User: The target is a DUF2249 domain-containing protein from Bacillota, possibly just one domain of it: MELDNRGLEPPEPMVRILTALKHLGDGEYILAHNDREPMFLYPRLDEMGYVYRAELQEDGSCLIAIRKPHGGETRP
The starting binder is a nanobody: QVQLVESGGGLVQVGGSLRLSCVVSGSVSNIKYMGWYRQAPGKRREMVADISRRGVAEYAGSVKGRFTISRDNAKKTSYLQMNNVKPEDTGVYYCRLLGRGSYWGQGTQVTVSS
Where does it sit?

Model: It covers the target's loop residues Glu9, Asp35, Arg36, Glu37, Glu58 and Asp59, helix residues Met39 and Phe40, and strand residues Leu56 and Gly60. Numbering is sequential along each chain, not by an antibody scheme. All structures and binding outcomes here are predictions, with no measurements behind them.

User: The binder's Lys32 (CDR1) and Asp50 (CDR2) form salt bridges with target Glu9 and Arg36 respectively, and its Ser102 (CDR3) hydrogen-bonds to target Asp59's backbone. Does K32R+D50G+S102D bind more tightly?

Model: No, predicted binding is far weaker, with no reliable pose. Plausibly, target Arg36 misses its acidic partner while Asp59 repels the new aspartate.

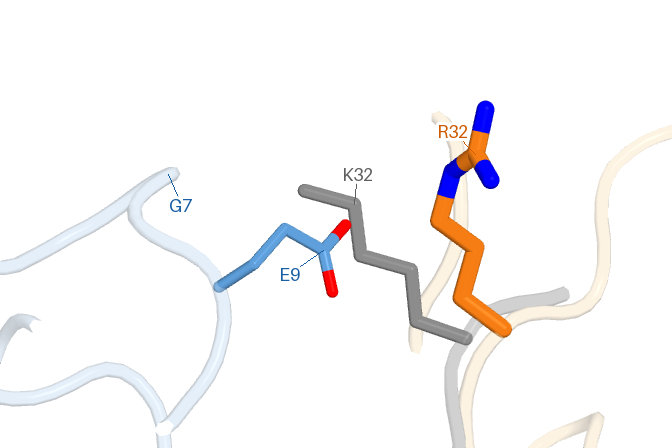
K32R on the starting pose near target Gly7 and Glu9, with the old side chain gray, the new orange and target residues blue. Only one of the repeated predictions is pictured each time, with dashes for its possible hydrogen bonds; the text goes by what most predictions agree on, which may be fewer bonds.

User: What does D50L+Y59F+S102D do to the complex? It changes Asp50 and Ser102 again, plus CDR2's Tyr59, which grazes target Met39.

Model: It weakens it greatly in the model, and no dependable pose emerges. Both mutants so far remove Asp50 and add Asp102, so either change could be responsible.

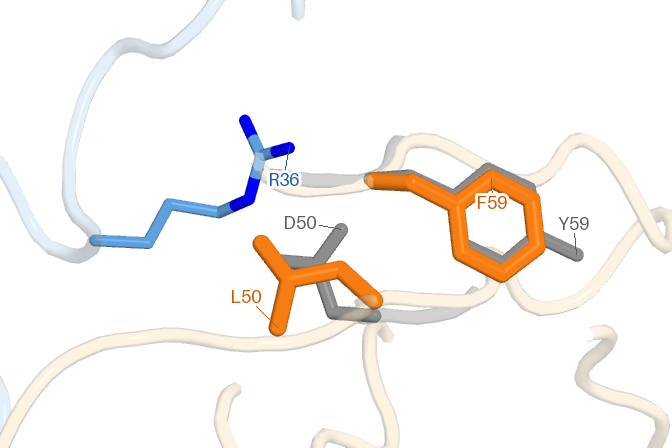
D50L and Y59F on the starting pose, with target Arg36.

User: The binder's Glu58, in CDR2, pairs with target Arg36 and rests on Phe40. Is K32R+E58Q likely to strengthen binding?

Model: Yes, the predicted gain is large, making this the current lead. The binder shifts. Arg32 lies against target Gly7 and pairs with Asp35, while Gln58 contacts target Arg36, Met39 and Phe40 and hydrogen-bonds to the Glu37 and Met39 backbones. A neutral amide, both donor and acceptor, may suit that backbone better than an acid, though neither swap is tested alone.

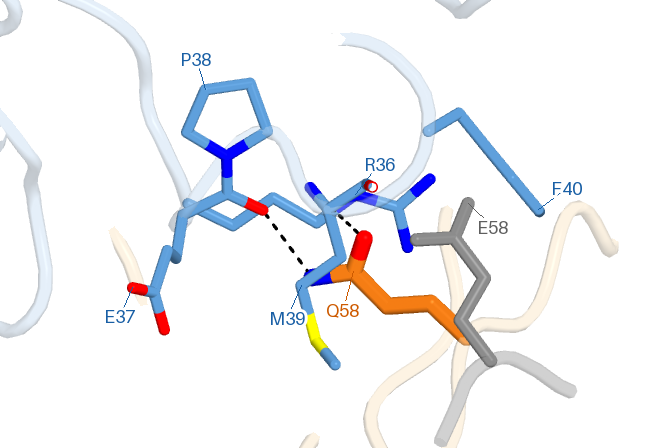
E58Q beside target Arg36 through Phe40.

User: CDR2's Arg54 leans on target Glu9 and bonds to it through its own backbone. Does R54G+Y59F bind more tightly than the current lead?

Model: No, predicted binding is essentially unchanged, so the lead stays. Gly54 keeps the backbone bond, although neighboring Arg53 loses its own, and Phe59 still brushes target Met39. Neither the arginine side chain nor the tyrosine hydroxyl seems essential.

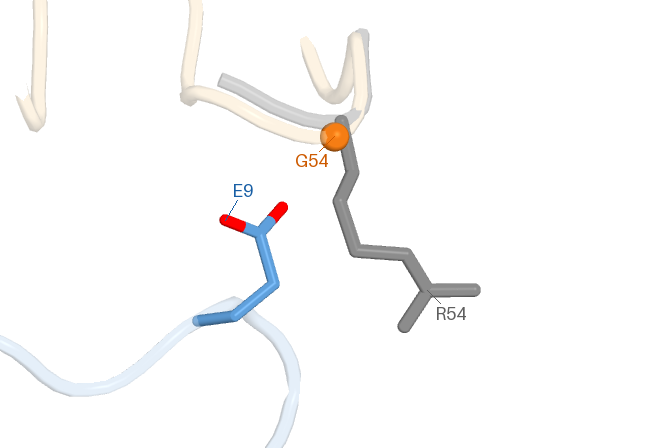
R54G beside target Glu9.

User: CDR1's Tyr33 rests against target Pro10, Asp35 and Arg36. CDR2's Ser52 hydrogen-bonds to target Glu9 and touches Pro10. What does Y33E+S52Y do?

Model: It sharply weakens predicted binding, leaving the placement uncertain. Glutamate probably cannot replace the ring's broad surface, and tyrosine may crowd the serine's spot.

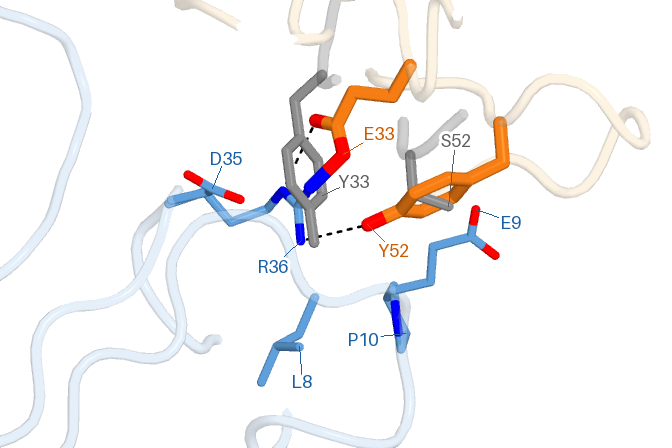
Y33E and S52Y near target Glu9, Pro10, Asp35 and Arg36.

User: In CDR2, Val56 touches target Pro10 and bonds through its backbone to Arg36, Ala57 skims target Arg36 and Phe40, and Gln58 bonds to the target backbone. Is V56A+A57G+Q58L likely to help?

Model: No, it probably weakens binding greatly, and the model settles on no pose. Leucine cannot make glutamine's hydrogen bonds, and the smaller neighbors may loosen the loop.

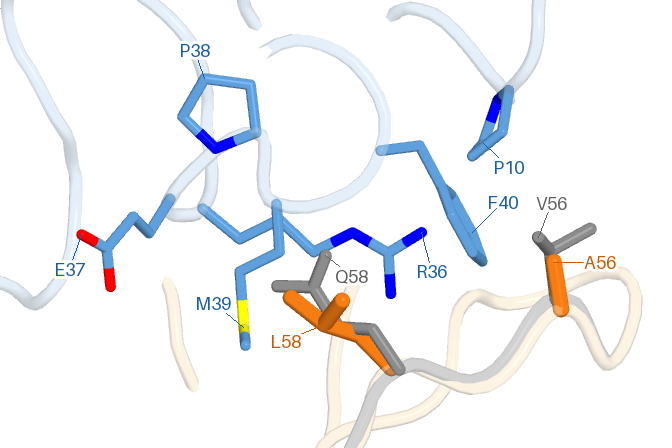
Q58L and V56A on the lead's pose, near target Pro10 and Arg36 through Phe40.

User: CDR3's Leu98 lightly touches target Asp35, Arg36, Asp59 and Gly60. Does Y33N+R54G+L98G, which also changes Tyr33 and Arg54, bind more tightly?

Model: No, predicted binding is much weaker, with no trustworthy pose. R54G was tolerated earlier, so the lost bulk at 33 or 98 is the likelier cause.

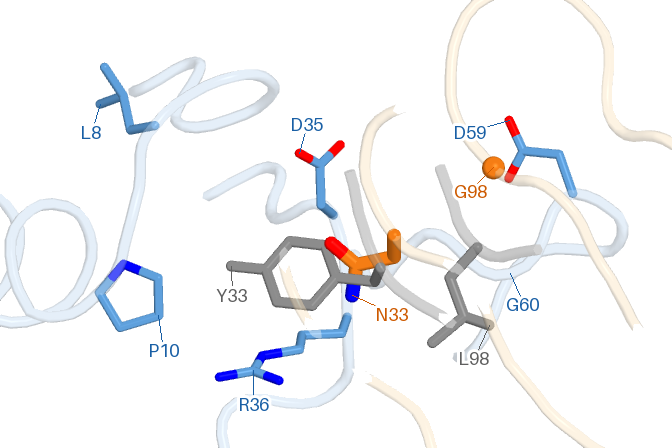
Y33N and L98G near target Pro10, Asp35, Arg36 and Asp59.

User: The binder's Arg32 contacts target Gly7 and Asp35, and CDR3's Gly101 grazes target Asp59. What does R32H+G101S do?

Model: It weakens the modelled complex substantially. The binder moves, with His32 against target Glu9 and Ser101 making no lasting contact. Shorter and mostly neutral, histidine probably cannot sustain the salt bridge to target Asp35.

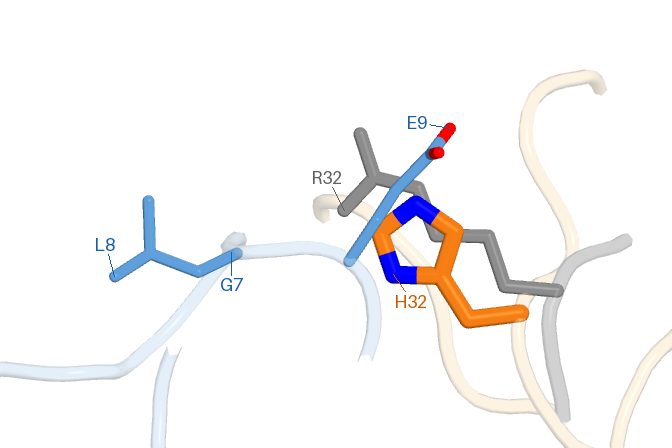
R32H near target Gly7, Leu8 and Glu9, with the old binder laid onto the new pose.

User: CDR3's Gly99 shares a backbone-to-backbone hydrogen bond with target Asp59, and Gln58 bonds to the target's Glu37 and Met39 backbones. Is Q58E+G99S likely to strengthen binding?

Model: No, a large loss is predicted. In a shifted pose, the binder's Glu58 regains its salt bridge with target Arg36 but drops the Glu37 backbone bond, and Ser99 has no stable contact. The charge pair may be worth less than the amide's bonding, but the two swaps are confounded.

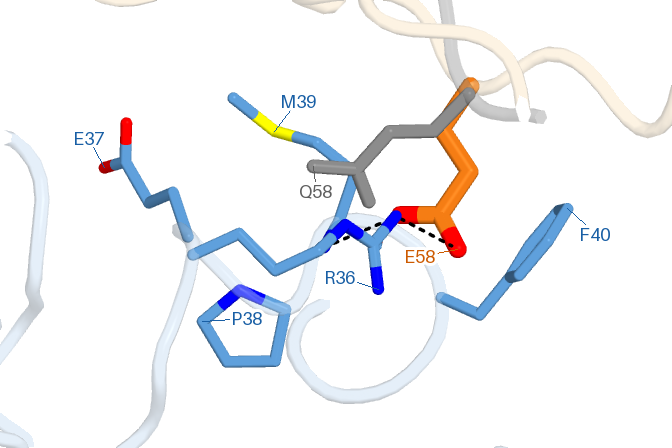
Q58E beside target Arg36 through Phe40.

User: Does V56I+G101A+S102R bind more tightly? The lead's Val56 touches target Pro10 and Arg36, while its Gly101 and Ser102 skim target Asp59 and Glu58 respectively.

Model: No, predicted binding is weaker. Ile56 keeps valine's contacts, Ala101 settles against target Asp59, and Arg102 finds no steady partner despite the nearby acids. These contacts don't clearly explain the loss.

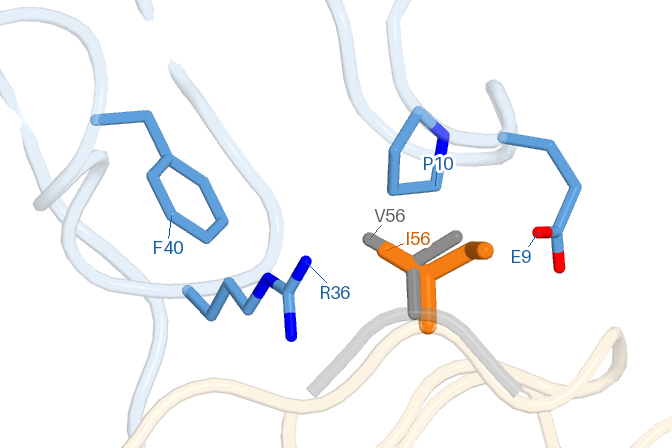
V56I near target Glu9, Pro10, Arg36 and Phe40.

User: The binder's Ser52 bonds to target Glu9, and its Leu98 brushes the Asp35 and Asp59 loops. What does S52R+L98S do?

Model: It weakens the predicted complex. Arg52 touches target Pro10 without pairing with Glu9, and Ser98 only grazes target Asp35. As the pose shifts, the binder's Arg53 and Arg54 also lose Glu9, suggesting that the longer side chain displaces CDR2.

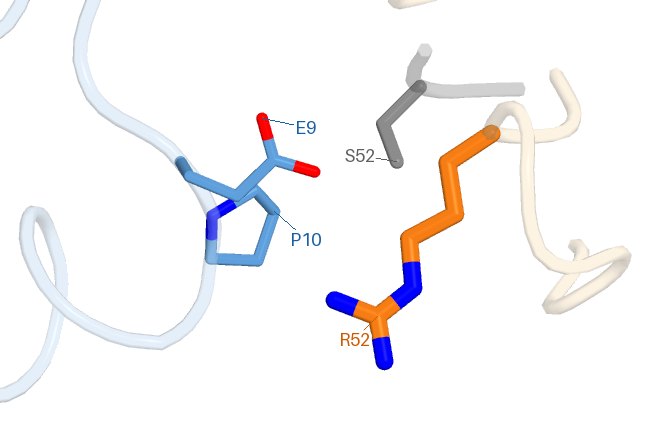
S52R beside target Glu9 and Pro10.

User: The binder's Tyr33 and Val56 both touch target Pro10 and Arg36, and its Tyr59 just reaches Met39. Is Y33K+V56M+Y59M likely to help?

Model: No, it probably weakens binding severely, and no convincing pose appears. Lysine may be repelled by target Arg36, and three flexible side chains may fit less snugly.

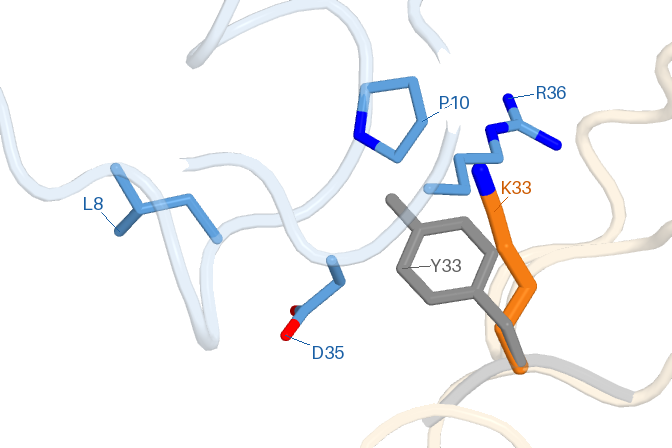
Y33K on the lead's pose, near target Pro10, Asp35 and Arg36.

User: The binder's Tyr33 and Gln58 flank target Arg36, and its Gly99 bonds to Asp59. Does Y33R+Q58K+G99R bind more tightly?

Model: No, computed binding is far weaker, without a credible pose. Although the site is largely acidic, two of these positive charges would land near target Arg36, likely repelling it.

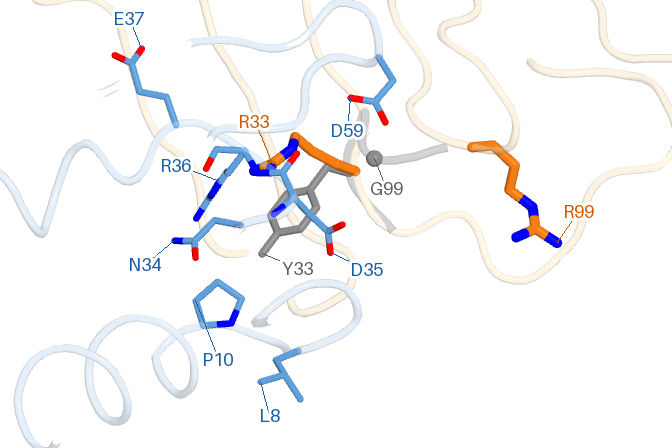
Y33R and G99R on the lead's pose, near target Pro10, Asp35, Arg36 and Asp59.

User: The binder's Arg32 pairs with target Asp35, which its Leu98 also brushes. What does R32K+L98N do?

Model: It markedly weakens predicted binding, and the pose is unresolved. Lysine keeps the charge but lacks arginine's broad hydrogen-bonding group, while asparagine gives up nonpolar surface. Either could matter.

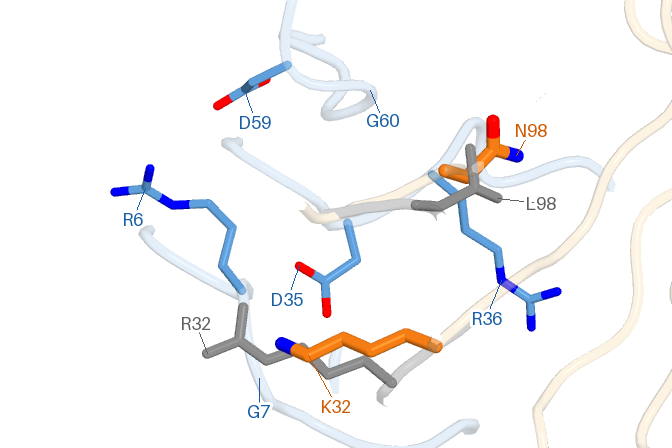
R32K and L98N near target Gly7, Asp35, Arg36 and Asp59.

User: Is Y33M+Y59S likely to strengthen binding? It replaces the binder's rings against target Pro10, Asp35 and Arg36, and beside Met39.

Model: No, the model shows a large loss. The binder shifts, Met33 retains only target Arg36, and Ser59 still grazes Met39. Every mutant lacking Tyr33 fares far worse, suggesting that its ring matters, though it never changes alone.

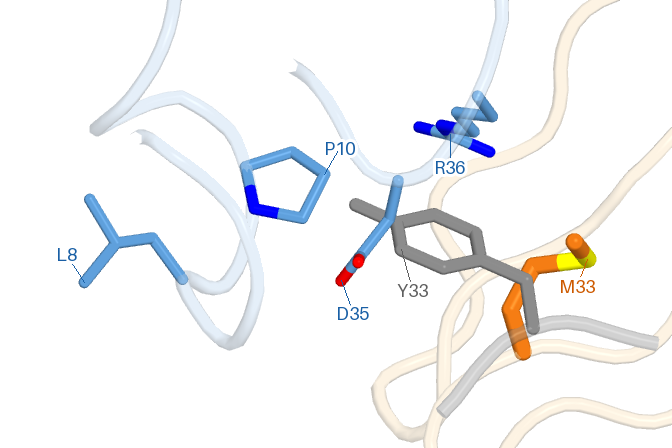
Y33M near target Pro10, Asp35 and Arg36.

User: CDR2's Arg53 bonds through its backbone to target Glu9, the binder's Tyr59 skims Met39, and its Gly99 bonds to Asp59. Does R53W+Y59F+G99S bind more tightly?

Model: Yes, it is predicted to bind more tightly and becomes the current lead. Trp53 and Phe59 only brush target Glu9 and Met39 respectively, and Ser99 has no steady contact. The gain may come from the shifted pose: Arg32 adds bonds to target Glu9 and the Leu8 backbone, and Tyr33 hydrogen-bonds to target Arg36 while leaving Pro10 and Asp35. No single swap can be credited, but tolerating G99S here points to Q58E as the earlier pair's problem.

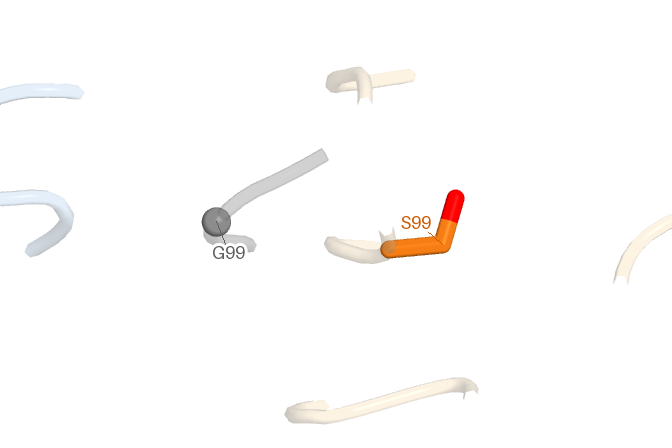
G99S, with the old binder laid onto the new pose and no target residue close enough to draw.

User: Which design is best overall, and what does this target want?

Model: The best carries K32R+R53W+E58Q+Y59F+G99S. It is predicted to bind far better than the start, with moderate confidence in its interface: QVQLVESGGGLVQVGGSLRLSCVVSGSVSNIRYMGWYRQAPGKRREMVADISWRGVAQFAGSVKGRFTISRDNAKKTSYLQMNNVKPEDTGVYYCRLLSRGSYWGQGTQVTVSS

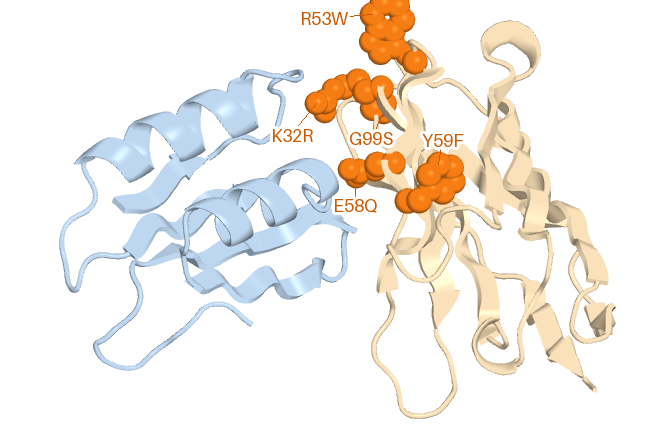
The final complex, with the target pale blue, the binder pale orange and changed side chains as orange spheres.

The predictions favor arginine at binder position 32, spanning target Glu9 and Asp35. Around target Arg36, they favor a tyrosine at 33, an acid at 50 and a neutral amide at 58 that also bonds to the target backbone beside Met39 and Phe40.

The binder's Arg96, Ser102 and Trp104 hold the backbone around target Glu58 and Asp59, with Arg96 also reaching Asp35. Its Tyr37 rests on target Leu56 and its Leu98 on Asp35. Of these, only 98 and 102 were varied.

The predictions disfavor positive charge near target Arg36, bulk at binder position 52, smaller residues at 98 and charge at 102, while 53, 54, 59 and 99 tolerate some change. Since swaps always came in groups, each preference remains an inference.